# Tuning an antibody Fv against the sigma factor SigJ

SigJ is an ECF sigma factor from Streptomyces, a type of protein that directs bacterial RNA polymerase to particular promoters. The site addressed here was a mostly helical surface, flanked by a loop, where arginines lay among small and hydrophobic residues.

The target sequence, which may cover only one domain: MSKVEEFEELRPLLFSIAYRILGSVGEAEDAVQETWLRFDTSATRPVSAKGFLSATVTRIAIDVLRSARVRREKYVGPCCPSRS

The starting antibody Fv: VH: EVQLQESGPSLVKPSQTLSLTCSVTGDSVTDEAWSWIRKFPGNKLEYMGYIDPLGNTFYHPSLKSRISITRDTSKNQHYLQLSSVTTEDTATYYCANILGDYWGEGTLVTVSA VL: DIVLTQSPATLSVTPGDSVSLSCRASQSVYDELHWYQQKSHESPRLLIKYASTLESGIPSRFSGSGSGTDFTLSINSVETEDFGMYFCQQGYGDLTTFGGGTKLEIK

Co-folded model of the target and the binder:
Amino acid sequence: MSKVEEFEELRPLLFSIAYRILGSVGEAEDAVQETWLRFDTSATRPVSAKGFLSATVTRIAIDVLRSARVRREKYVGPCCPSRS
Amino acid sequence: EVQLQESGPSLVKPSQTLSLTCSVTGDSVTDEAWSWIRKFPGNKLEYMGYIDPLGNTFYHPSLKSRISITRDTSKNQHYLQLSSVTTEDTATYYCANILGDYWGEGTLVTVSA
Amino acid sequence: DIVLTQSPATLSVTPGDSVSLSCRASQSVYDELHWYQQKSHESPRLLIKYASTLESGIPSRFSGSGSGTDFTLSINSVETEDFGMYFCQQGYGDLTTFGGGTKLEIK
């Protein structure tokens, strides 16, 4: 079975995982796409594609969620007044 | 702020089942993937497995016949069961999220006759 | 299994020294390599994710580099709070594994 065929069989699962974490169709699709890129660029196949892909999409989705939260928390008050 | 706390017995007899609970408290991080990791005497870490947001589990192959990770989302808890323990299962057991940025404090479990 | 070999096993330094810790993978893990610190009586703490990304809240004296099979954790100007164990972890294989650790201790 090719990498593409293997991935496409698992895509609905991967989307479900990402959507459960992110709650956004667009962000979940982005996470699934990033998961594909990591799978496709691999020189070797994992022993369990389901295990690798599920772990990968979960890590990506949670990392996205955490990064967005960090950006909002670091975006403190307005910058200094304009210069003359 | 998410906090994880392991609980369970600190002493288990050989051939029994080790059972641990991880309680998650703090903000609304309830649909993560949850892992169990153990540290043996001598500082060797072993990733035991995880449960994902859909309830699917993945286990270390050497443990697959003895391990069970389950969860109760209404209690914000997940559980480790390891059956047929031996003295080689003596370790500090940690729960963590899959990214490894939240860890419990760890609990030492000694398996001794 | 993907084996991670950390070296040296022990590194004795004086505060203020700059150090590098090595992690070598038995096969390519691309950038799926993460670094943890564990001090005595504490839980592991994530320092570096994806080989080189500093985790939020970690001091900038820590940095990571490498890809594929050879990775390095660097500490610029070691402080007394930095002594303890350092582990690498790969998240690429279908089975996550840890290195054996490097102990950073005071000379």

All structures and effects came from comparing computer predictions, and none was measured. Each variant was judged against the parent sequence, meaning the best design up to that point. Numbering runs sequentially along each chain, and antibody residues are labelled heavy-chain or light-chain.

## The CDR3 loops and their neighbors

The first mutation was light-chain Gly91→Ala in CDR-L3, where glycine only grazed target Arg59. Edited this way, the antibody was predicted to bind about as strongly, and the parent sequence stayed. Alanine rested against Arg59 and made a backbone hydrogen bond to it, but these contacts apparently added little.

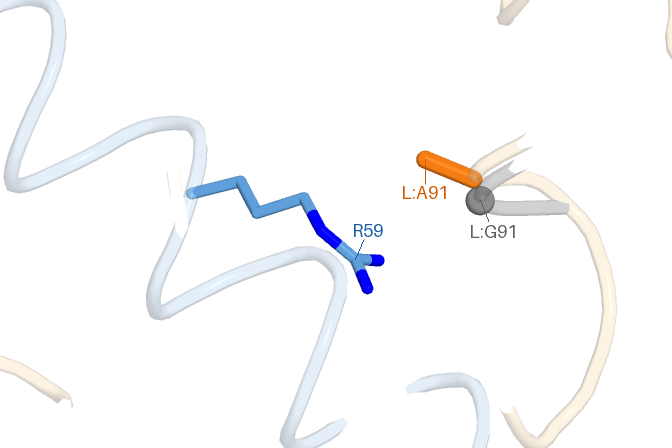
Light-chain Gly91→Ala beside Arg59, with the old side chain gray, the new one orange and target residues blue. Only one of the repeated predictions is pictured each time, with dashes for its possible hydrogen bonds; the description keeps to bonds found in a majority of the models.

The next variant combined heavy-chain Pro53→Ile/Ile98→Leu with light-chain Thr53→Ile. The proline, in CDR-H2, lay against target Arg20 and Ile21, and Ile98, in CDR-H3, against Thr58 and Arg59; the threonine had no lasting contact. Predicted binding was essentially unchanged, and the set was dropped. Heavy-chain Ile53 additionally reached target Ile17, Leu98 kept the same partners, and light-chain Ile53 stayed clear. The heavy-chain swaps preserved hydrophobic character, which may explain the tolerance.

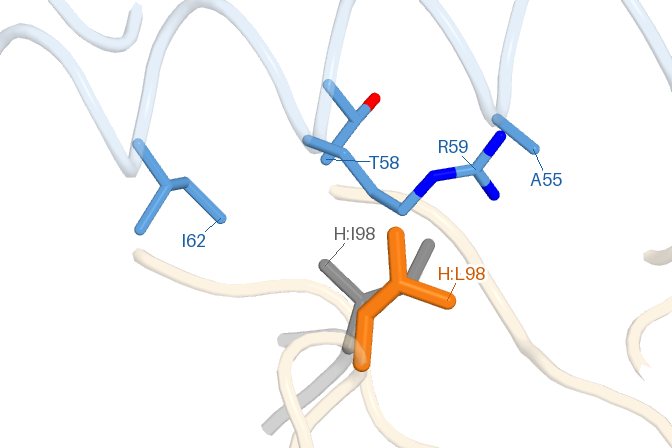
Heavy-chain Ile98→Leu with target Ala55, Thr58, Arg59 and Ile62.

Heavy-chain Glu32→Trp then came with light-chain Tyr92→Met/Asp94→Trp. Glu32 had touched target Ile62 and formed a salt bridge with Arg66. Tyr92 had hydrogen-bonded to Ser42 and leaned on Phe52, while Asp94 bonded to the backbone of Val47 and Ser48. After these mutations, the model suggested binding much as before, so none was kept. Trp32 covered target Ile62, Leu65 and Arg66, Met92 merely brushed Pro46 and Phe52, and Trp94 hydrogen-bonded to Ser48 while touching Gly51. New packing may have offset the lost polar contacts.

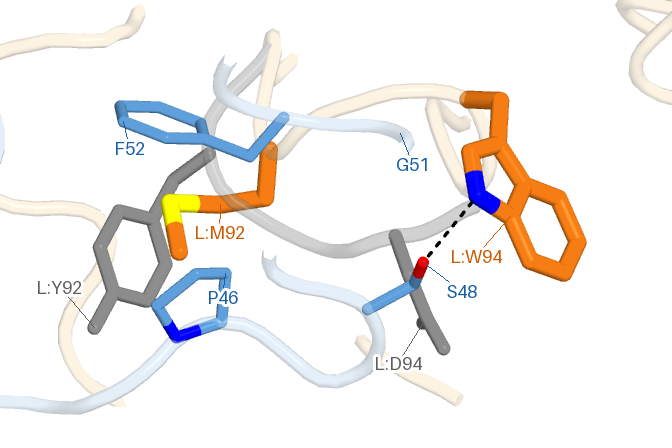
Light-chain Tyr92→Met/Asp94→Trp near target Pro46, Ser48, Gly51 and Phe52, with the old binder laid onto the new pose.

Heavy-chain Ile98→Glu put a charge on the side chain that met target Thr58 and Arg59. Predicted binding worsened sharply, and the variant was discarded. No reliable pose emerged. Although a nearby arginine might seem to invite an acid, this spot probably needed a nonpolar group, since burying a carboxylate means stripping away its water.

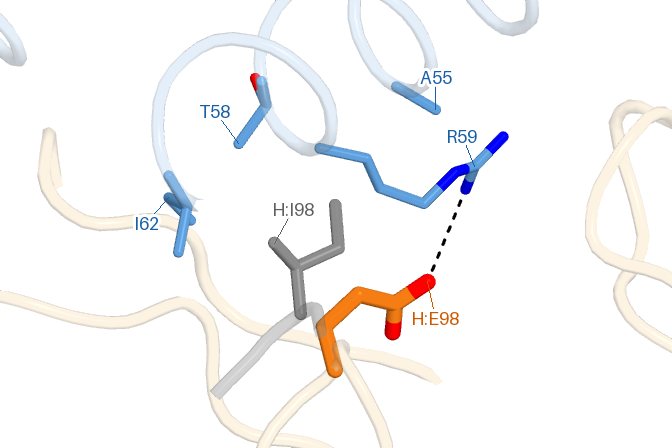
Heavy-chain Ile98→Glu with target Ala55, Thr58, Arg59 and Ile62.

Light-chain Thr96→Ser trimmed a CDR-L3 residue that had no consistent target contact. The edited antibody was expected to bind just as strongly, leaving the parent sequence in place. Serine only skimmed target Arg59, suggesting that the missing methyl group mattered little.

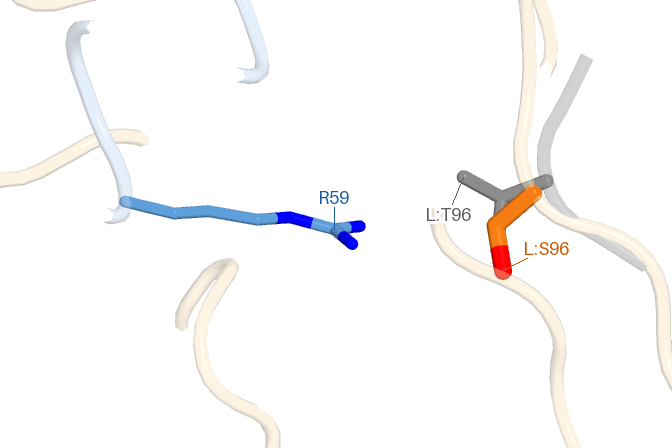
Light-chain Thr96→Ser near target Arg59.

## CDR-H2 and the edge of CDR-H3

Heavy-chain Phe58→Leu removed a CDR-H2 ring that sat against target Gly51 and Ser54. In predicted binding, this variant was level with the parent sequence and was not adopted. Leucine retained only Gly51, while heavy-chain Tyr102 gained a hydrogen bond to target Arg66. The ring's contact with Ser54 seemed dispensable.

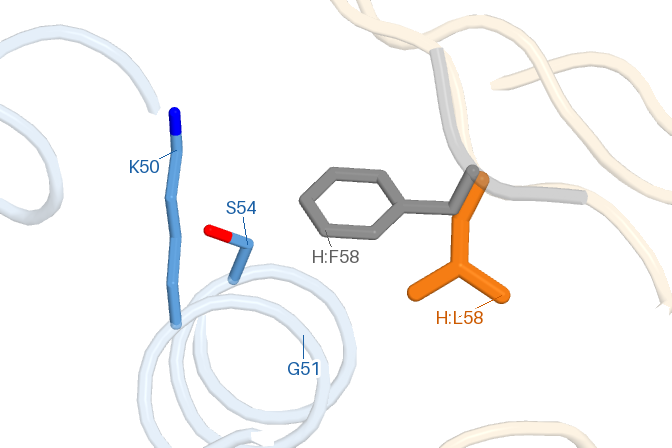
Heavy-chain Phe58→Leu with target Lys50, Gly51 and Ser54.

Heavy-chain Asp101→Trp replaced the CDR-H3 acid that paired with target Arg66. After this mutation, the antibody was predicted to bind more loosely, so aspartate stayed. The complex could not be modelled with confidence. Losing the salt bridge was a plausible cause, though the bulky indole might also have disturbed the loop.

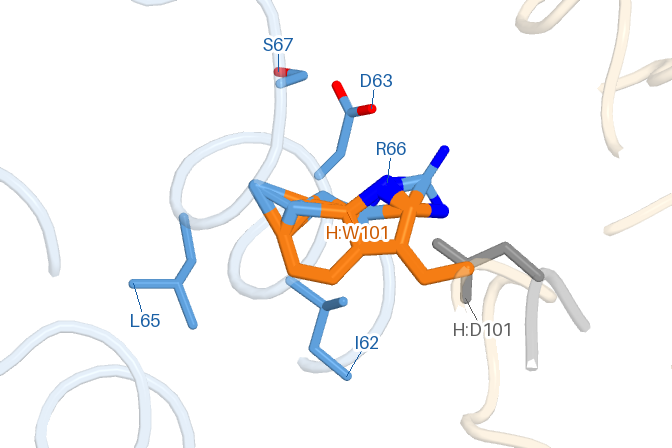
Heavy-chain Asp101→Trp with target Ile62, Asp63, Leu65, Arg66 and Ser67.

Heavy-chain Phe58→Tyr added a hydroxyl to the ring beside target Gly51 and Ser54. Computed binding improved, and this variant became the parent sequence. Tyrosine kept both contacts, reached Lys50 and hydrogen-bonded to Ser54. Neither phenylalanine nor leucine can make that side-chain bond, so it likely explained the gain.

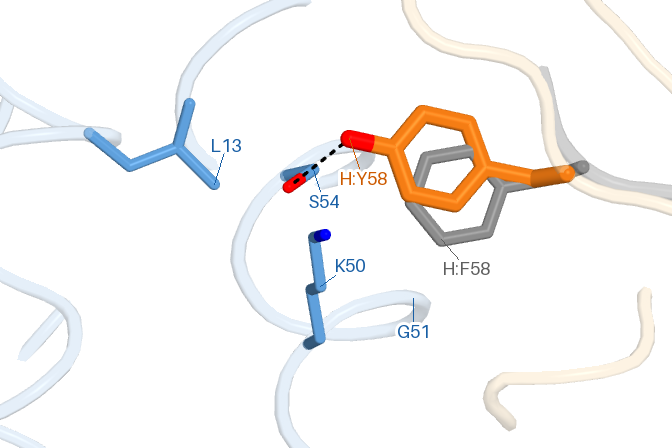
Heavy-chain Phe58→Tyr with target Leu13, Lys50, Gly51 and Ser54.

## Around the light-chain loops

Light-chain Gly91→Ala was tried on the new parent sequence, where glycine had no stable target contact. With this edit, the antibody was again predicted to bind equally well, and glycine remained. Alanine touched target Arg59, while a salt bridge between heavy-chain Asp31 and target Arg20 disappeared, with no evident net effect.

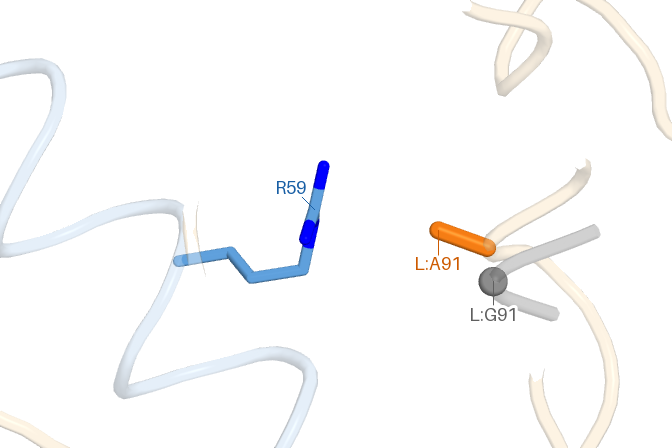
Light-chain Gly91→Ala next to target Arg59.

Light-chain Thr96→Pro altered another residue that stood clear of the target. Binding-wise, the variant was impaired in the prediction and was set aside. Proline also stood clear; light-chain Glu32 gained packing against target Arg38, and heavy-chain Asp31 lost its bridge to Arg20. These shifts did not explain the result, as the previous variant had lost the same bridge. Proline may have constrained the CDR-L3 backbone in a way serine did not.

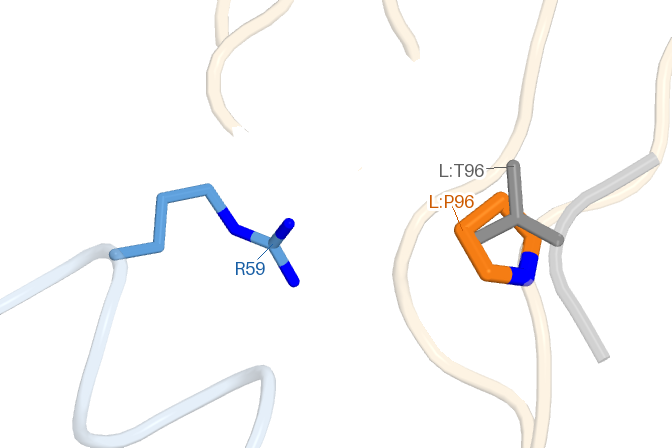
Light-chain Thr96→Pro near target Arg59.

Heavy-chain Ile98→Pro was next combined with light-chain Tyr30→Phe/Thr96→Val. In this parent sequence, Ile98 lay against target Ala55 and Arg59, Tyr30 in CDR-L1 grazed Thr41, and Thr96 had no regular partner. After these mutations, the antibody was expected to bind far more loosely, and all were dropped. There was no trustworthy pose to inspect. Proline was a reasonable suspect, being short and restrictive at an already sensitive position, but its effect was not isolated.

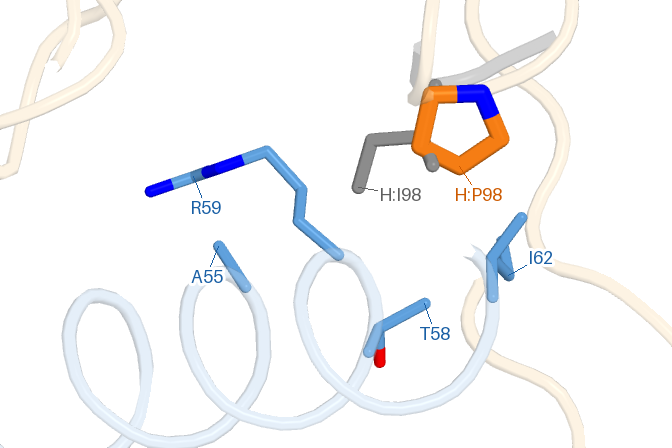
Heavy-chain Ile98→Pro with target Ala55, Thr58, Arg59 and Ile62.

Light-chain Tyr30→Leu changed the residue grazing target Thr41, this time alone. Predicted binding held, and the parent sequence was retained. Leucine lightly touched target Arg38 and Thr41. In the heavy chain, Leu99 gained contact with target Asp63, while Tyr58 lost Lys50 and Gly51 and Ile98 lost Ala55. An aromatic ring seemed optional at this peripheral position.

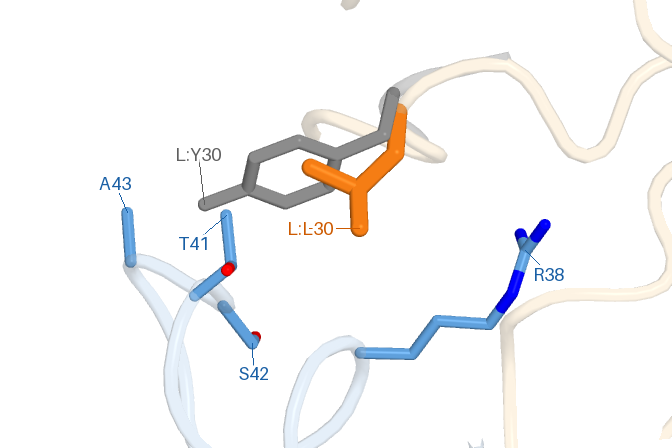
Light-chain Tyr30→Leu with target Arg38, Thr41, Ser42 and Ala43.

Light-chain Asp94→Leu replaced an acid that nestled against target Pro46, Val47 and Ser48 and hydrogen-bonded to the Ser48 backbone. So edited, the antibody was predicted to bind less strongly, and aspartate was kept. Leucine still touched Val47 and Ser48 but made no hydrogen bond. This stretch of target may prefer a polar partner, a role that tryptophan had also filled in the earlier combination.

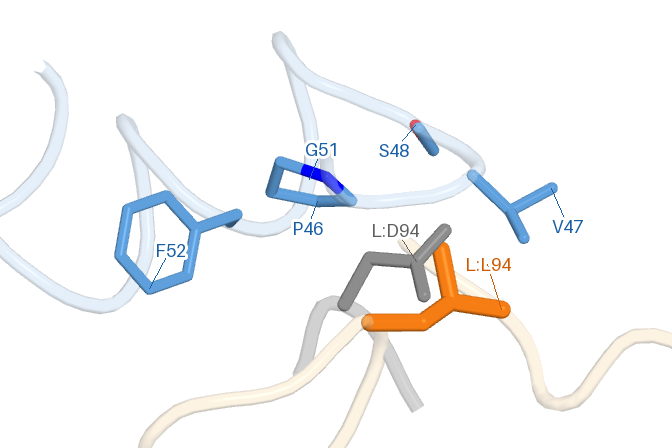
Light-chain Asp94→Leu with target Pro46, Val47, Ser48, Gly51 and Phe52.

## Along the target helix bearing Arg59

Heavy-chain Ile98→Phe enlarged the side chain resting on target Ala55 and Arg59. Predicted binding was greatly improved, making this the new parent sequence. The ring spanned Ala55, Thr58, Arg59 and Ile62, along successive helical turns. Light-chain Tyr50 also gained contact with target Asp63, although heavy-chain Tyr58 lost Lys50 and light-chain Tyr92 lost its packing against Ser42. A broad nonpolar face probably covered this patch better than isoleucine or leucine, without glutamate's cost of burial.

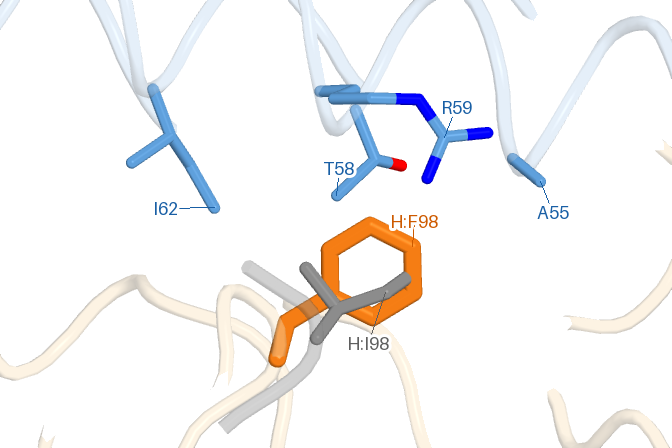
Heavy-chain Ile98→Phe with target Ala55, Thr58, Arg59 and Ile62.

Light-chain Gly91→Ala returned in this background, where glycine made a backbone hydrogen bond to target Arg59. After the mutation, the model again indicated binding as before, and glycine stayed. Alanine only brushed Arg59. Contacts here had shifted from model to model without appearing to matter.

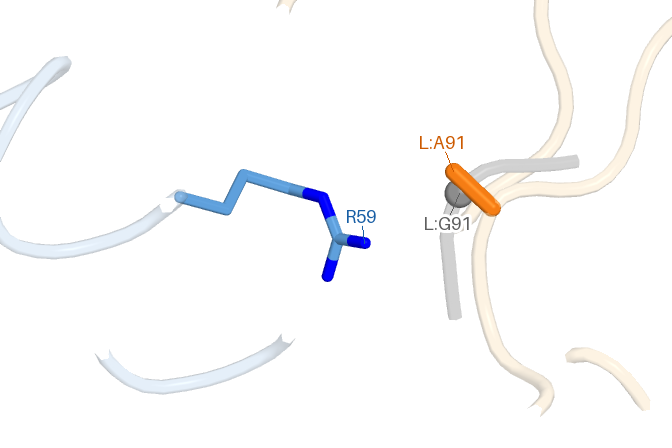
Light-chain Gly91→Ala alongside target Arg59.

Heavy-chain Thr30→Ala/Glu32→Gly, both in CDR-H1, were joined by light-chain Thr96→Ser. Neither threonine had a persistent target contact, whereas Glu32 touched target Ile62 and paired with Arg66. Computed binding improved, and all three mutations were carried forward. Ala30 grazed target Arg20, Gly32 and Ser96 had no lasting partners, and heavy-chain Asp31 stopped packing against Arg20. The contacts did not explain the gain. Smaller side chains may have let CDR-H1 settle beside Phe98, but no single mutation could be credited.

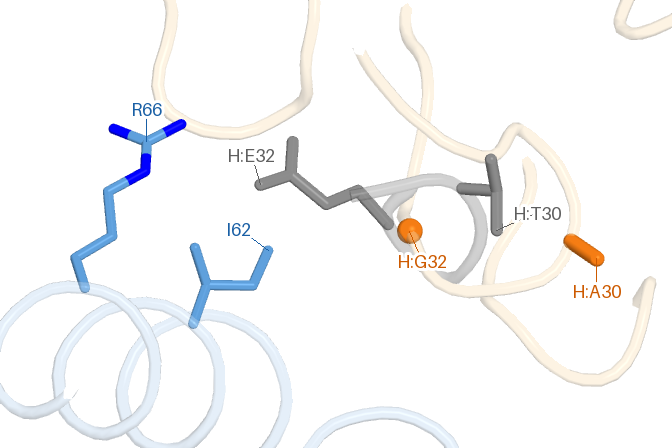
Heavy-chain Thr30→Ala/Glu32→Gly with target Ile62 and Arg66.

## The assembled interface

That last variant was the best overall, carrying heavy-chain Thr30→Ala/Glu32→Gly/Phe58→Tyr/Ile98→Phe and light-chain Thr96→Ser. It had a confidently modelled interface and was predicted to bind far better than the starting antibody.

Its sequence: VH: EVQLQESGPSLVKPSQTLSLTCSVTGDSVADGAWSWIRKFPGNKLEYMGYIDPLGNTYYHPSLKSRISITRDTSKNQHYLQLSSVTTEDTATYYCANFLGDYWGEGTLVTVSA VL: DIVLTQSPATLSVTPGDSVSLSCRASQSVYDELHWYQQKSHESPRLLIKYASTLESGIPSRFSGSGSGTDFTLSINSVETEDFGMYFCQQGYGDLSTFGGGTKLEIK

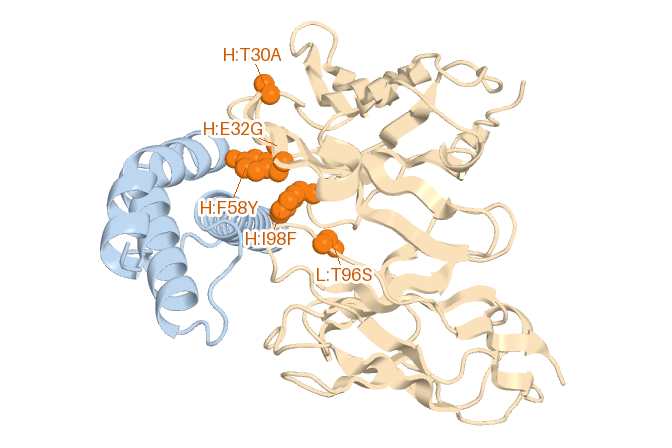
The whole final complex, with the target pale blue, the binder pale orange and side chains that differ from the start as orange spheres.

Above all, the predictions favored an aromatic ring at heavy-chain 98, covering target Ala55, Thr58, Arg59 and Ile62. They also favored tyrosine at heavy-chain 58, hydrogen-bonding to target Ser54, and aspartate at heavy-chain 101, pairing with Arg66. Aspartate was preferred to leucine at light-chain 94, although its bond to target Ser48 was absent from the final model.

Around these positions, heavy-chain Pro53 and Leu54 covered target Ile17 and Arg20, and Leu99 met Arg59 and Ile62. Light-chain Glu32 paired with target Arg38 and Arg59, and Tyr92 bonded to Ser42. None of these was varied alone, so their importance remained less certain. Small residues at heavy-chain 30 and 32 and light-chain 96 were favored as a group, while light-chain 30 and 91 tolerated the single swaps tried.

The predictions argued against an acid, and possibly proline, at heavy-chain 98, tryptophan at heavy-chain 101, leucine at light-chain 94 and proline at light-chain 96. Overall, they favored broad nonpolar packing on the target's Arg59 helix, with polar partners at either side.